Mutating a nanobody against a phytohormone-binding protein-like target

The target is a phytohormone-binding protein-like protein from Pentapetalae, possibly a single domain of it: MVKEIKTEAKVSVGIEALWKALAKDVASVTPKVIPNLVKNVEVTEGDGGIGTVFLFNFGSDVPKMSYQKEKIVELDEAVHKIGLQVIEGGHLNFGFSSYKTTFQLTPIQEEERFIMLRCV

The starting nanobody, numbered sequentially along its chain, is: QVQLVESGGGSVQAGGSLRLSCAASGSIESLGQKAWFRQAPGKGREGVAVIFGGGYYWDAVKGRFTISQDNAKNTLYLQMNSLKPEDTAMYYCAANEFDSIHFLLFFDFFAEYWGQGTQVTVSS

Structure prediction before any mutation:
């Protein structure tokens, strides 16, 4: 059975700036924001579109998770949707048969931005 | 719905120690990400420590603070040693049911559960 967890958040940032950080600059932003968990991120395949593979290296200080590979399996620039599927390591080593994180950004009427997040 | 309640804050002199507790109303073991954040007067909220497999720390507290949990008591802890005046802040525990690393990029916006905070004041 697939377990699905969904959450929503409002953030006061421009939707294009947030999209760039979440979908375009994953490899550069992630180790800058959470360097204590992610040592670096390598793009091992692709150029940012569907099929792009990111290798997240957690370093030797993560006792049960040294790396995780994720592939972009959903990408819709027009509606700001991205799906990232774990294809190797990470959650697949902790009893998950599959693990996908999806972001969907939706603009709202004021300067606020709405983000709906799903985890499968 | 999980509720988080912090305790253990207080006033100490520089070099002292405090242990913060965060009691969860449900199973803390089932929460994917658990973390401590802090906010000093006039500053934005910043990360302190997170449990993700093991304890991970932002640079300002690394080597001085230890995050841990007790699953039987449904409690998250922050042991704070060698306290400095710069550690003065309101400390919050926070948690998600997710353990996707992508949520850590924006944890302070996406945390599903937050406590109300406990004040830590460190005098020189």
């Amino acid at each position: 059975m697939v377990k699905e967890i969904k959450t929503e958040a409002k953030v006061s940032v421009g939707i294009e700036a947030l999209w760039k950080a979440l979908a375009k600059d994953v490899a550069s932003v992630t180790p800058k924001v959470i360097p204590n968990l992610v040592k670096n991120v390598e793009v091992t395949e692709g150029d940012g579109g569907i099929g792009t593979v990111f290798l997240f290296n957690f370093g030797s200080d993560v006792p049960k998770m040294s790396y995780q590979k994720e592939k972009i399996v959903e990408l819709d620039e027009a509606v700001h949707k991205i799906g990232l599927q774990v294809i190797e390591g990470g959650h697949l080593n902790f009893g998950f048969s599959s693990y996908k994180t999806t972001f969907q950004l939706t603009p709202i009427q004021e300067e606020e931005r709405f983000i709906m997040l799903r985890c499968v | 719905q999980v509720q988080l309640v912090e305790s253990g804050g207080g006033s100490v002199q520089a070099g002292g120690s405090l242990r913060l507790s965060c009691a969860a109303s449900g199973s803390i073991e089932s929460l994917g990400q658990k973390a401590w954040f802090r906010q000093a007067p006039g500053k934005g909220r910043e990360g302190v420590a997170v449990i993700f497999g093991g304890g991970y720390y932002w640079d300002a507290v690394k080597g001085r603070f230890t995050i841990s949990q007790d699953n039987a008591k449904n409690t998250l802890y922050l042991q704070m040693n060698s306290l400095k005046p710069e550690d003065t802040a309101m400390y919050y525990c926070a948690a998600n049911e997710f353990d996707s690393i992508h949520f850590l990029l924006f944890f302070d916006f996406f945390a599903e559960y937050w406590g109300q905070g406990t004040q830590v004041t460190v005098s020189s």

All structures and changes in binding described here are computed predictions, and none has been measured.

If I101L is made in CDR3, the variant is predicted to bind about as well as the template, the best design so far and at present the starting nanobody. Isoleucine lies against target I34, V38 and F58. Leucine, the same size but branched farther from the backbone, exchanges I34 for L37 and F56. One hydrophobic fit seems as good as the other, and the template is unchanged.

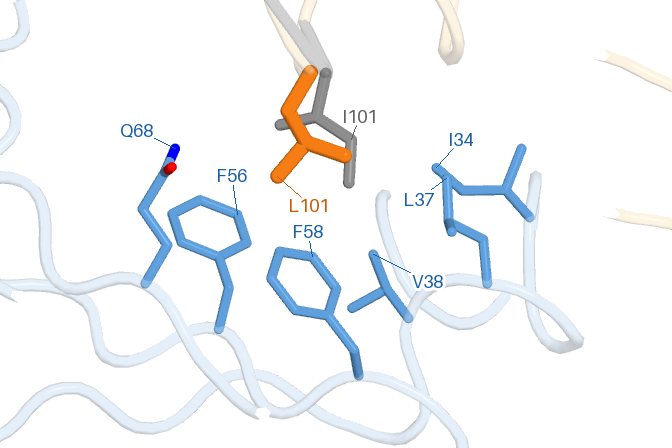
I101L beside target I34, L37, V38, F56 and F58, with the old side chain in gray, the new one in orange and target residues in blue. Only one of the repeated predictions is pictured each time, with dashes for its possible hydrogen bonds; the description keeps to bonds found in a majority of the models.

Should F110M be made, also in CDR3, predicted recognition of the target stays much the same. The phenylalanine rests on target I115 and L117, whereas the flexible methionine reaches A9 instead. The ring appears dispensable, but replacing it offers no advantage, so F110 stays.

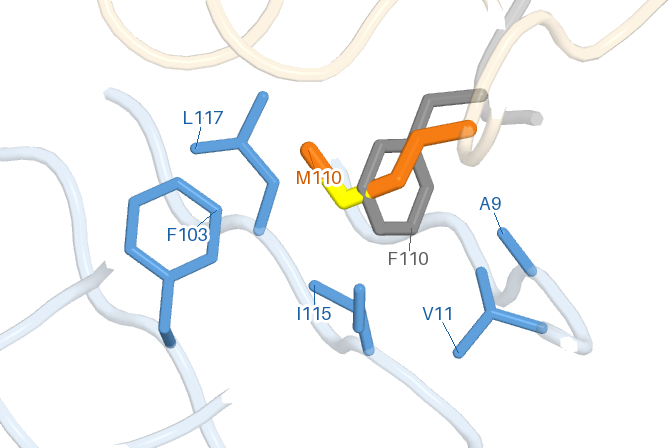
F110M with target A9, V11, I115 and L117.

The CDR3 pair L104E/F109H is worth a look, because it impairs predicted binding. In the template, L104 meets target I34 and L37, and F109 covers target V11. The variant cannot be placed reliably on the target, so its contacts are unknown. Putting charged or polar groups against hydrocarbon is a plausible cost, though neither mutation can be blamed separately. Both are dropped.

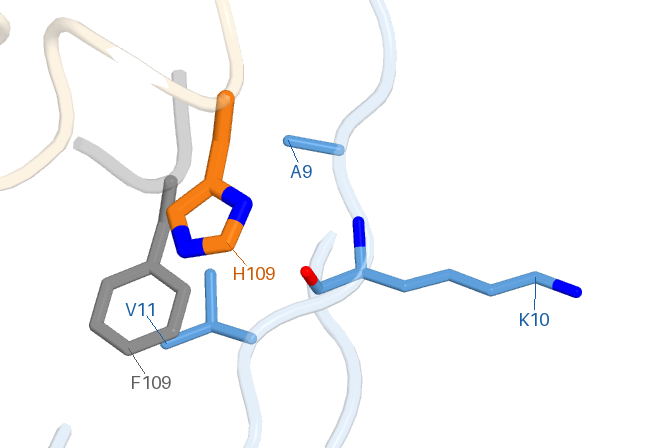
F109H, one mutation of the pair, near target A9, K10 and V11.

Following H102F in CDR3, the nanobody is expected to bind more weakly. The histidine sits among target strand residues F56, L84, T101 and F103 and hydrogen-bonds to target E70. No dependable binding arrangement emerges for the variant. Phenylalanine keeps a flat ring but cannot make that bond, which may leave the E70 carboxylate without a partner in largely nonpolar surroundings. H102 is retained.

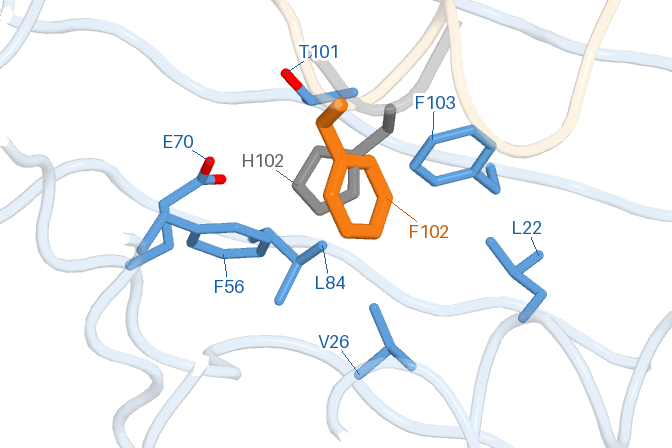
H102F among target F56, E70, L84, T101 and F103.

The mutation F52I, in CDR2, leaves the modelled hold on the target neither tighter nor looser. Phenylalanine contacts target loop residues L37 and M65, while the shorter isoleucine only grazes L37. The contacts do not explain why this loss costs so little. The template keeps F52.

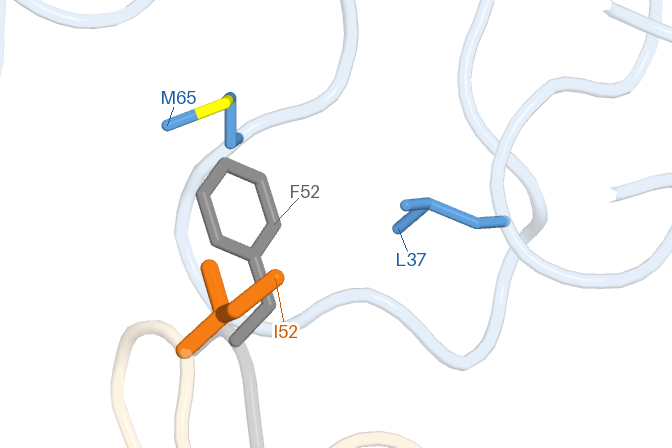
F52I next to target L37 and M65.

If L105F is introduced in CDR3, the variant is predicted to match the template. Leucine touches target T30, V33 and I34, at a helix and the loop that follows it. Phenylalanine keeps V33 and shifts toward V29, while binder I101 loses touch with target I34 and V38. The extra bulk seems to rearrange the packing without improving it, and it is not adopted.

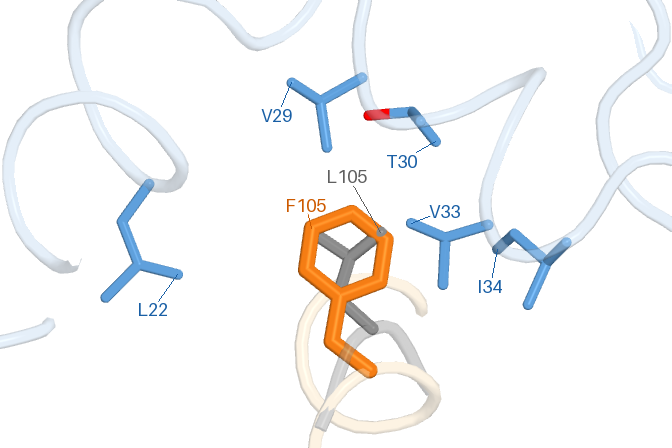
L105F alongside target V29, T30, V33 and I34.

Should F98N be made in CDR3, predicted recognition of the target improves. Phenylalanine lies across target strand residues I5, K6 and T7 and also touches C119. Asparagine keeps I5, picks up M116 and forms a hydrogen bond to T7. Next door, binder D99 gains packing against target H91, although binder I101 loses target I34 and V38. A small amide that can pair with threonine probably suits this spot better than a ring. The variant becomes the template.

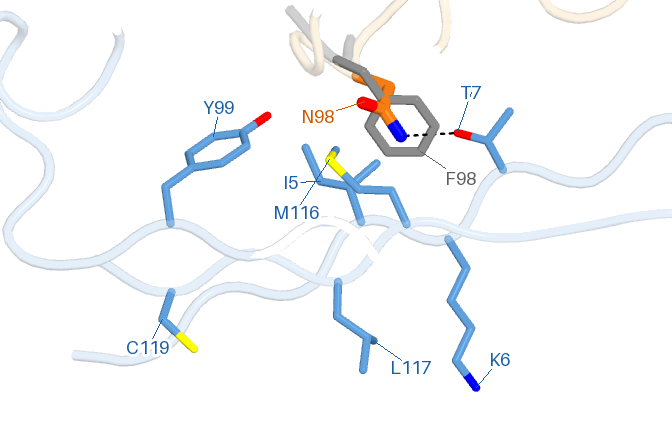
F98N with target I5, K6, T7, M116 and C119.

E112Q, in CDR3, merits attention because it hardly moves predicted binding. The glutamate has no consistent contact in this template, and the glutamine settles against target T7. Neither removing the charge nor adding this contact appears to matter much, so E112 remains.

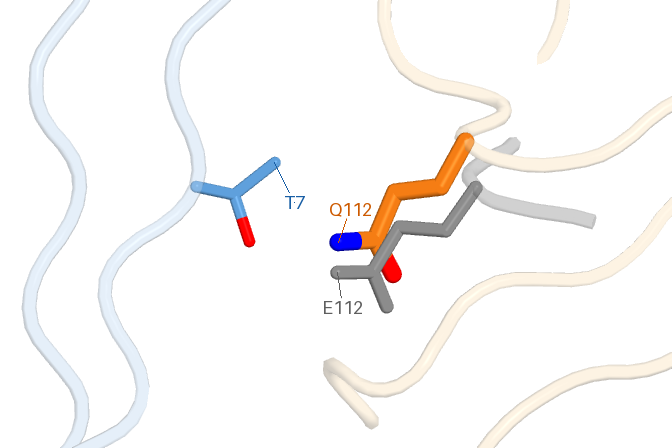
E112Q near target T7.

Following I101L, now on the template carrying N98, the nanobody is expected to bind about as strongly as before. Here both isomers contact target F56 and F58. Binder D99 loses its packing against target H91 and its salt bridge to target R118, with no evident penalty. Either aliphatic side chain seems to serve against these rings, and I101 is kept.

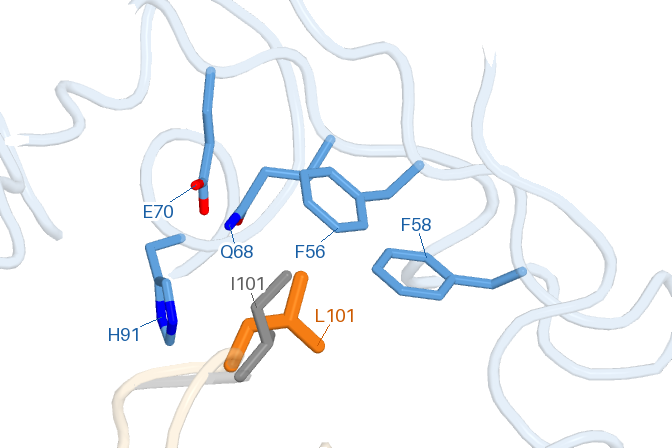
I101L with target F56, F58, Q68, E70 and H91.

With F106W in CDR3, the computed hold on the target is essentially unchanged. Phenylalanine meets target helix residues L18 and L22. The larger tryptophan gives up L18, keeps L22 and extends to A21, V29 and V33. Nearby binder residues shift too, with F110 trading target A9 for target F103. Broader contact does not bring stronger predicted binding here, and the mutation is left out.

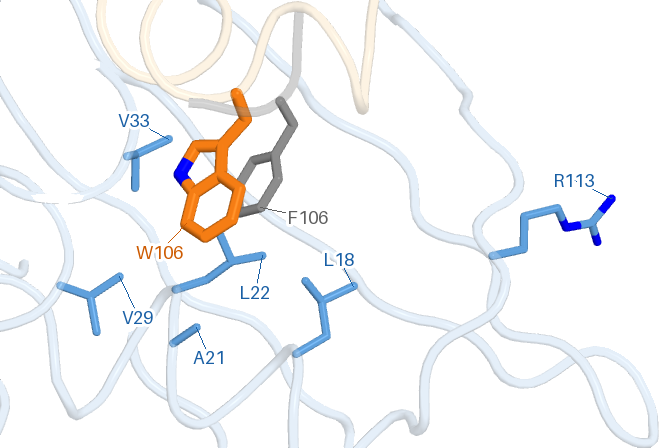
F106W against target L18, A21, L22, V29 and V33.

If W58Y is made in CDR2, the variant and the template are predicted to bind about equally. The tryptophan only brushes target N36, and tyrosine makes similarly faint contact with V33, I34 and N36. The position appears peripheral in this template, which would explain why the choice of ring matters little. W58 stays.

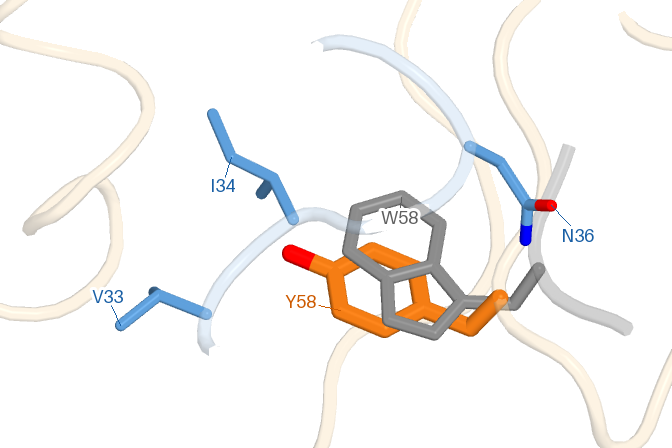
W58Y near target V33, I34 and N36.

Should N98W/H102L be made, predicted recognition deteriorates sharply. In the template, N98 hydrogen-bonds to target T7, and H102 bonds to target E70 from among F56, L84, T101 and F103 of the target. Modelling finds no trustworthy placement for the variant. Neither replacement is likely to reproduce its predecessor's bond, and leucine also lacks the flat ring. This agrees with the separate results for F98N and H102F, but the loss cannot be divided between the mutations. The template stands.

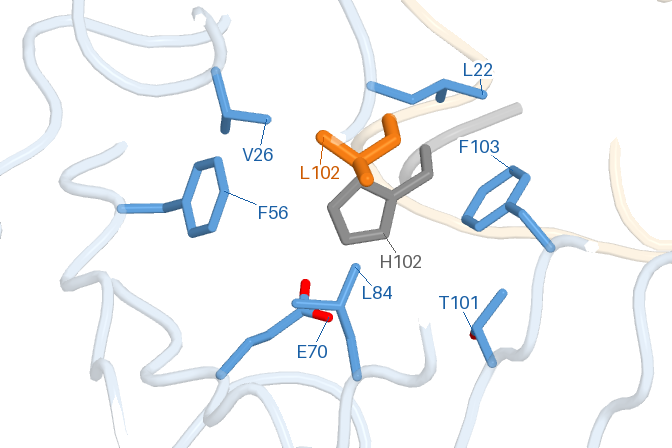
H102L, one mutation of the pair, among target F56, E70, L84, T101 and F103.

The pair L105V/F109L is worth examining, because it improves predicted binding. Both side chains shrink yet keep their partners, target T30 and V33 for position 105 and target V11 for position 109. The differences appear elsewhere. Binder F110 leaves target A9 for target L22 and F103, and binder framework residue K62 forms a salt bridge with target D61. Smaller hydrophobic residues may let CDR3 seat itself better, although neither mutation is tested alone. Both enter the template.

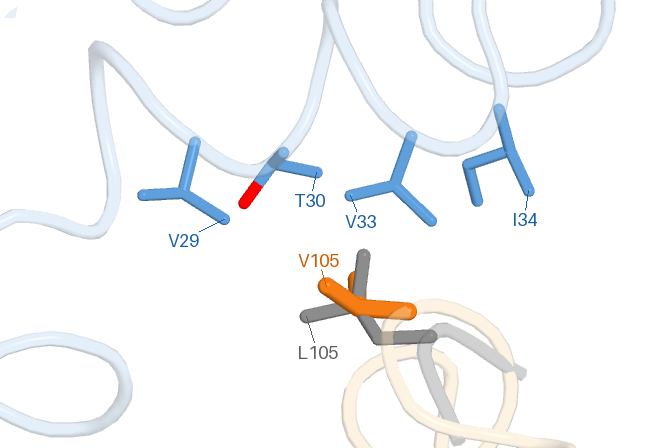
L105V, one mutation of the pair, beside target V29, T30, V33 and I34.

Following F110M on this template, the nanobody is expected to bind much as before. The phenylalanine now contacts target L22, F103 and F114, while methionine keeps F103 and adds L117. The salt bridges from binder K62 to target D61 and from binder D99 to target R118 both disappear, which suggests that neither is decisive. Position 110 again tolerates a flexible hydrophobic residue, and F110 is again retained.

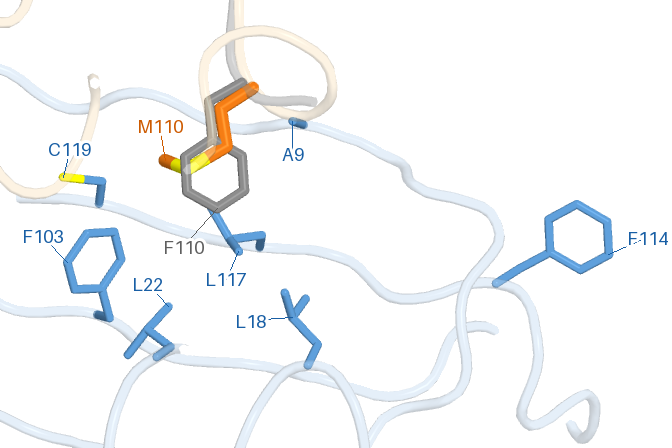
F110M with target L22, F103, F114 and L117.

The mutation Y56V, in CDR2, tightens the modelled hold on the target. Tyrosine contacts target loop residues L37 and V62. Valine keeps both and adds N36, and nearby binder F52 now reaches target F58 and V62. A compact side chain plausibly lets CDR2 lie closer to the target, so that the gain comes partly through its neighbor. V56 is carried forward.

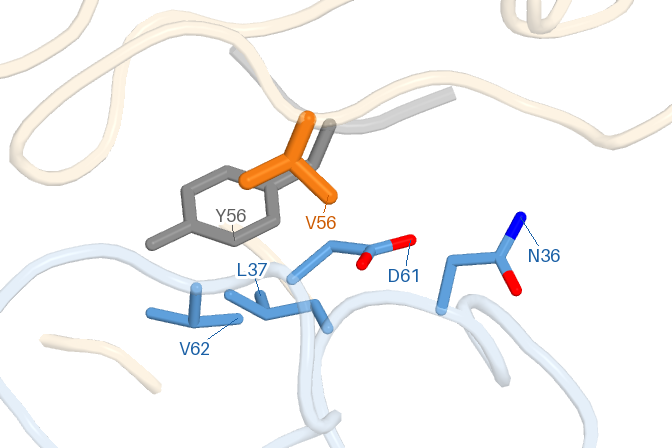
Y56V beside target N36, L37, D61 and V62.

If D59Y is made in CDR2, the template is predicted to remain the better binder. The aspartate hydrogen-bonds to target N36, whereas tyrosine gives up that bond and leans on I34. Binder F52 also loses target L37, F58 and V62, and gains H91. The bulky ring probably displaces CDR2 as well as removing a polar anchor. D59 is kept.

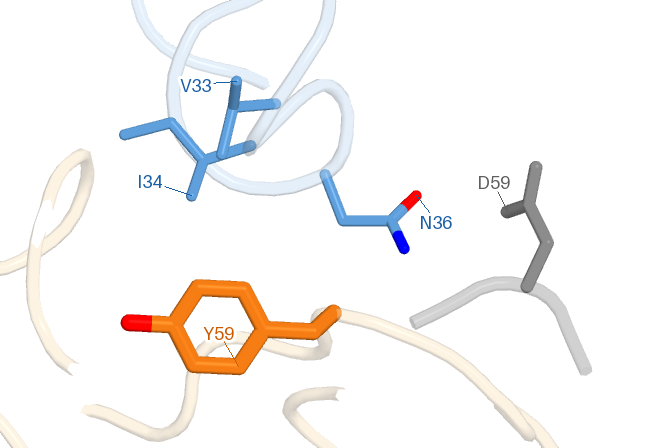
D59Y near target V33, I34 and N36, with the earlier binder superimposed on the new pose.

The best design overall carries Y56V/F98N/L105V/F109L. It is predicted to bind far better than the starting nanobody, with moderate confidence in the modelled interface. Its sequence is: QVQLVESGGGSVQAGGSLRLSCAASGSIESLGQKAWFRQAPGKGREGVAVIFGGGVYWDAVKGRFTISQDNAKNTLYLQMNSLKPEDTAMYYCAANENDSIHFLVFFDLFAEYWGQGTQVTVSS

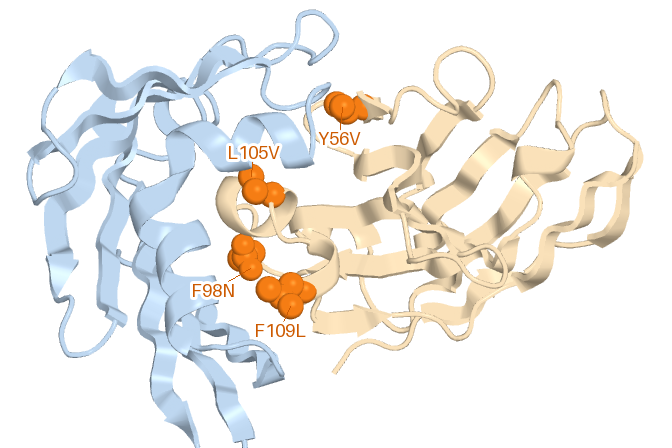
The whole final complex, with the target in pale blue, the binder in pale orange and side chains that differ from the start as orange spheres.

For this target, the predictions favor a largely hydrophobic CDR3 with precisely placed polar groups. Histidine at binder position 102 pairs with target E70, and asparagine at 98 pairs with target T7. Binder D99 and S100 hydrogen-bond to target H91, Y99 and T101, though neither is mutated here. Around them, isoleucine or leucine suits 101, phenylalanine or tryptophan suits 106, and phenylalanine or methionine suits 110. Valine at 105 and leucine at 109 are favored as a pair.

In CDR2, the predictions favor a compact valine at 56 against the target's N36, L37 and V62, and an aspartate at 59 to bond with N36. They argue against nonpolar replacements for binder H102, bulky rings at 56, 59 and 98, and making 104 and 109 polar together. Every mutation retained makes a side chain smaller, so the advice is to match the target's hydrogen-bonding groups and cover its hydrophobic surfaces without excess bulk.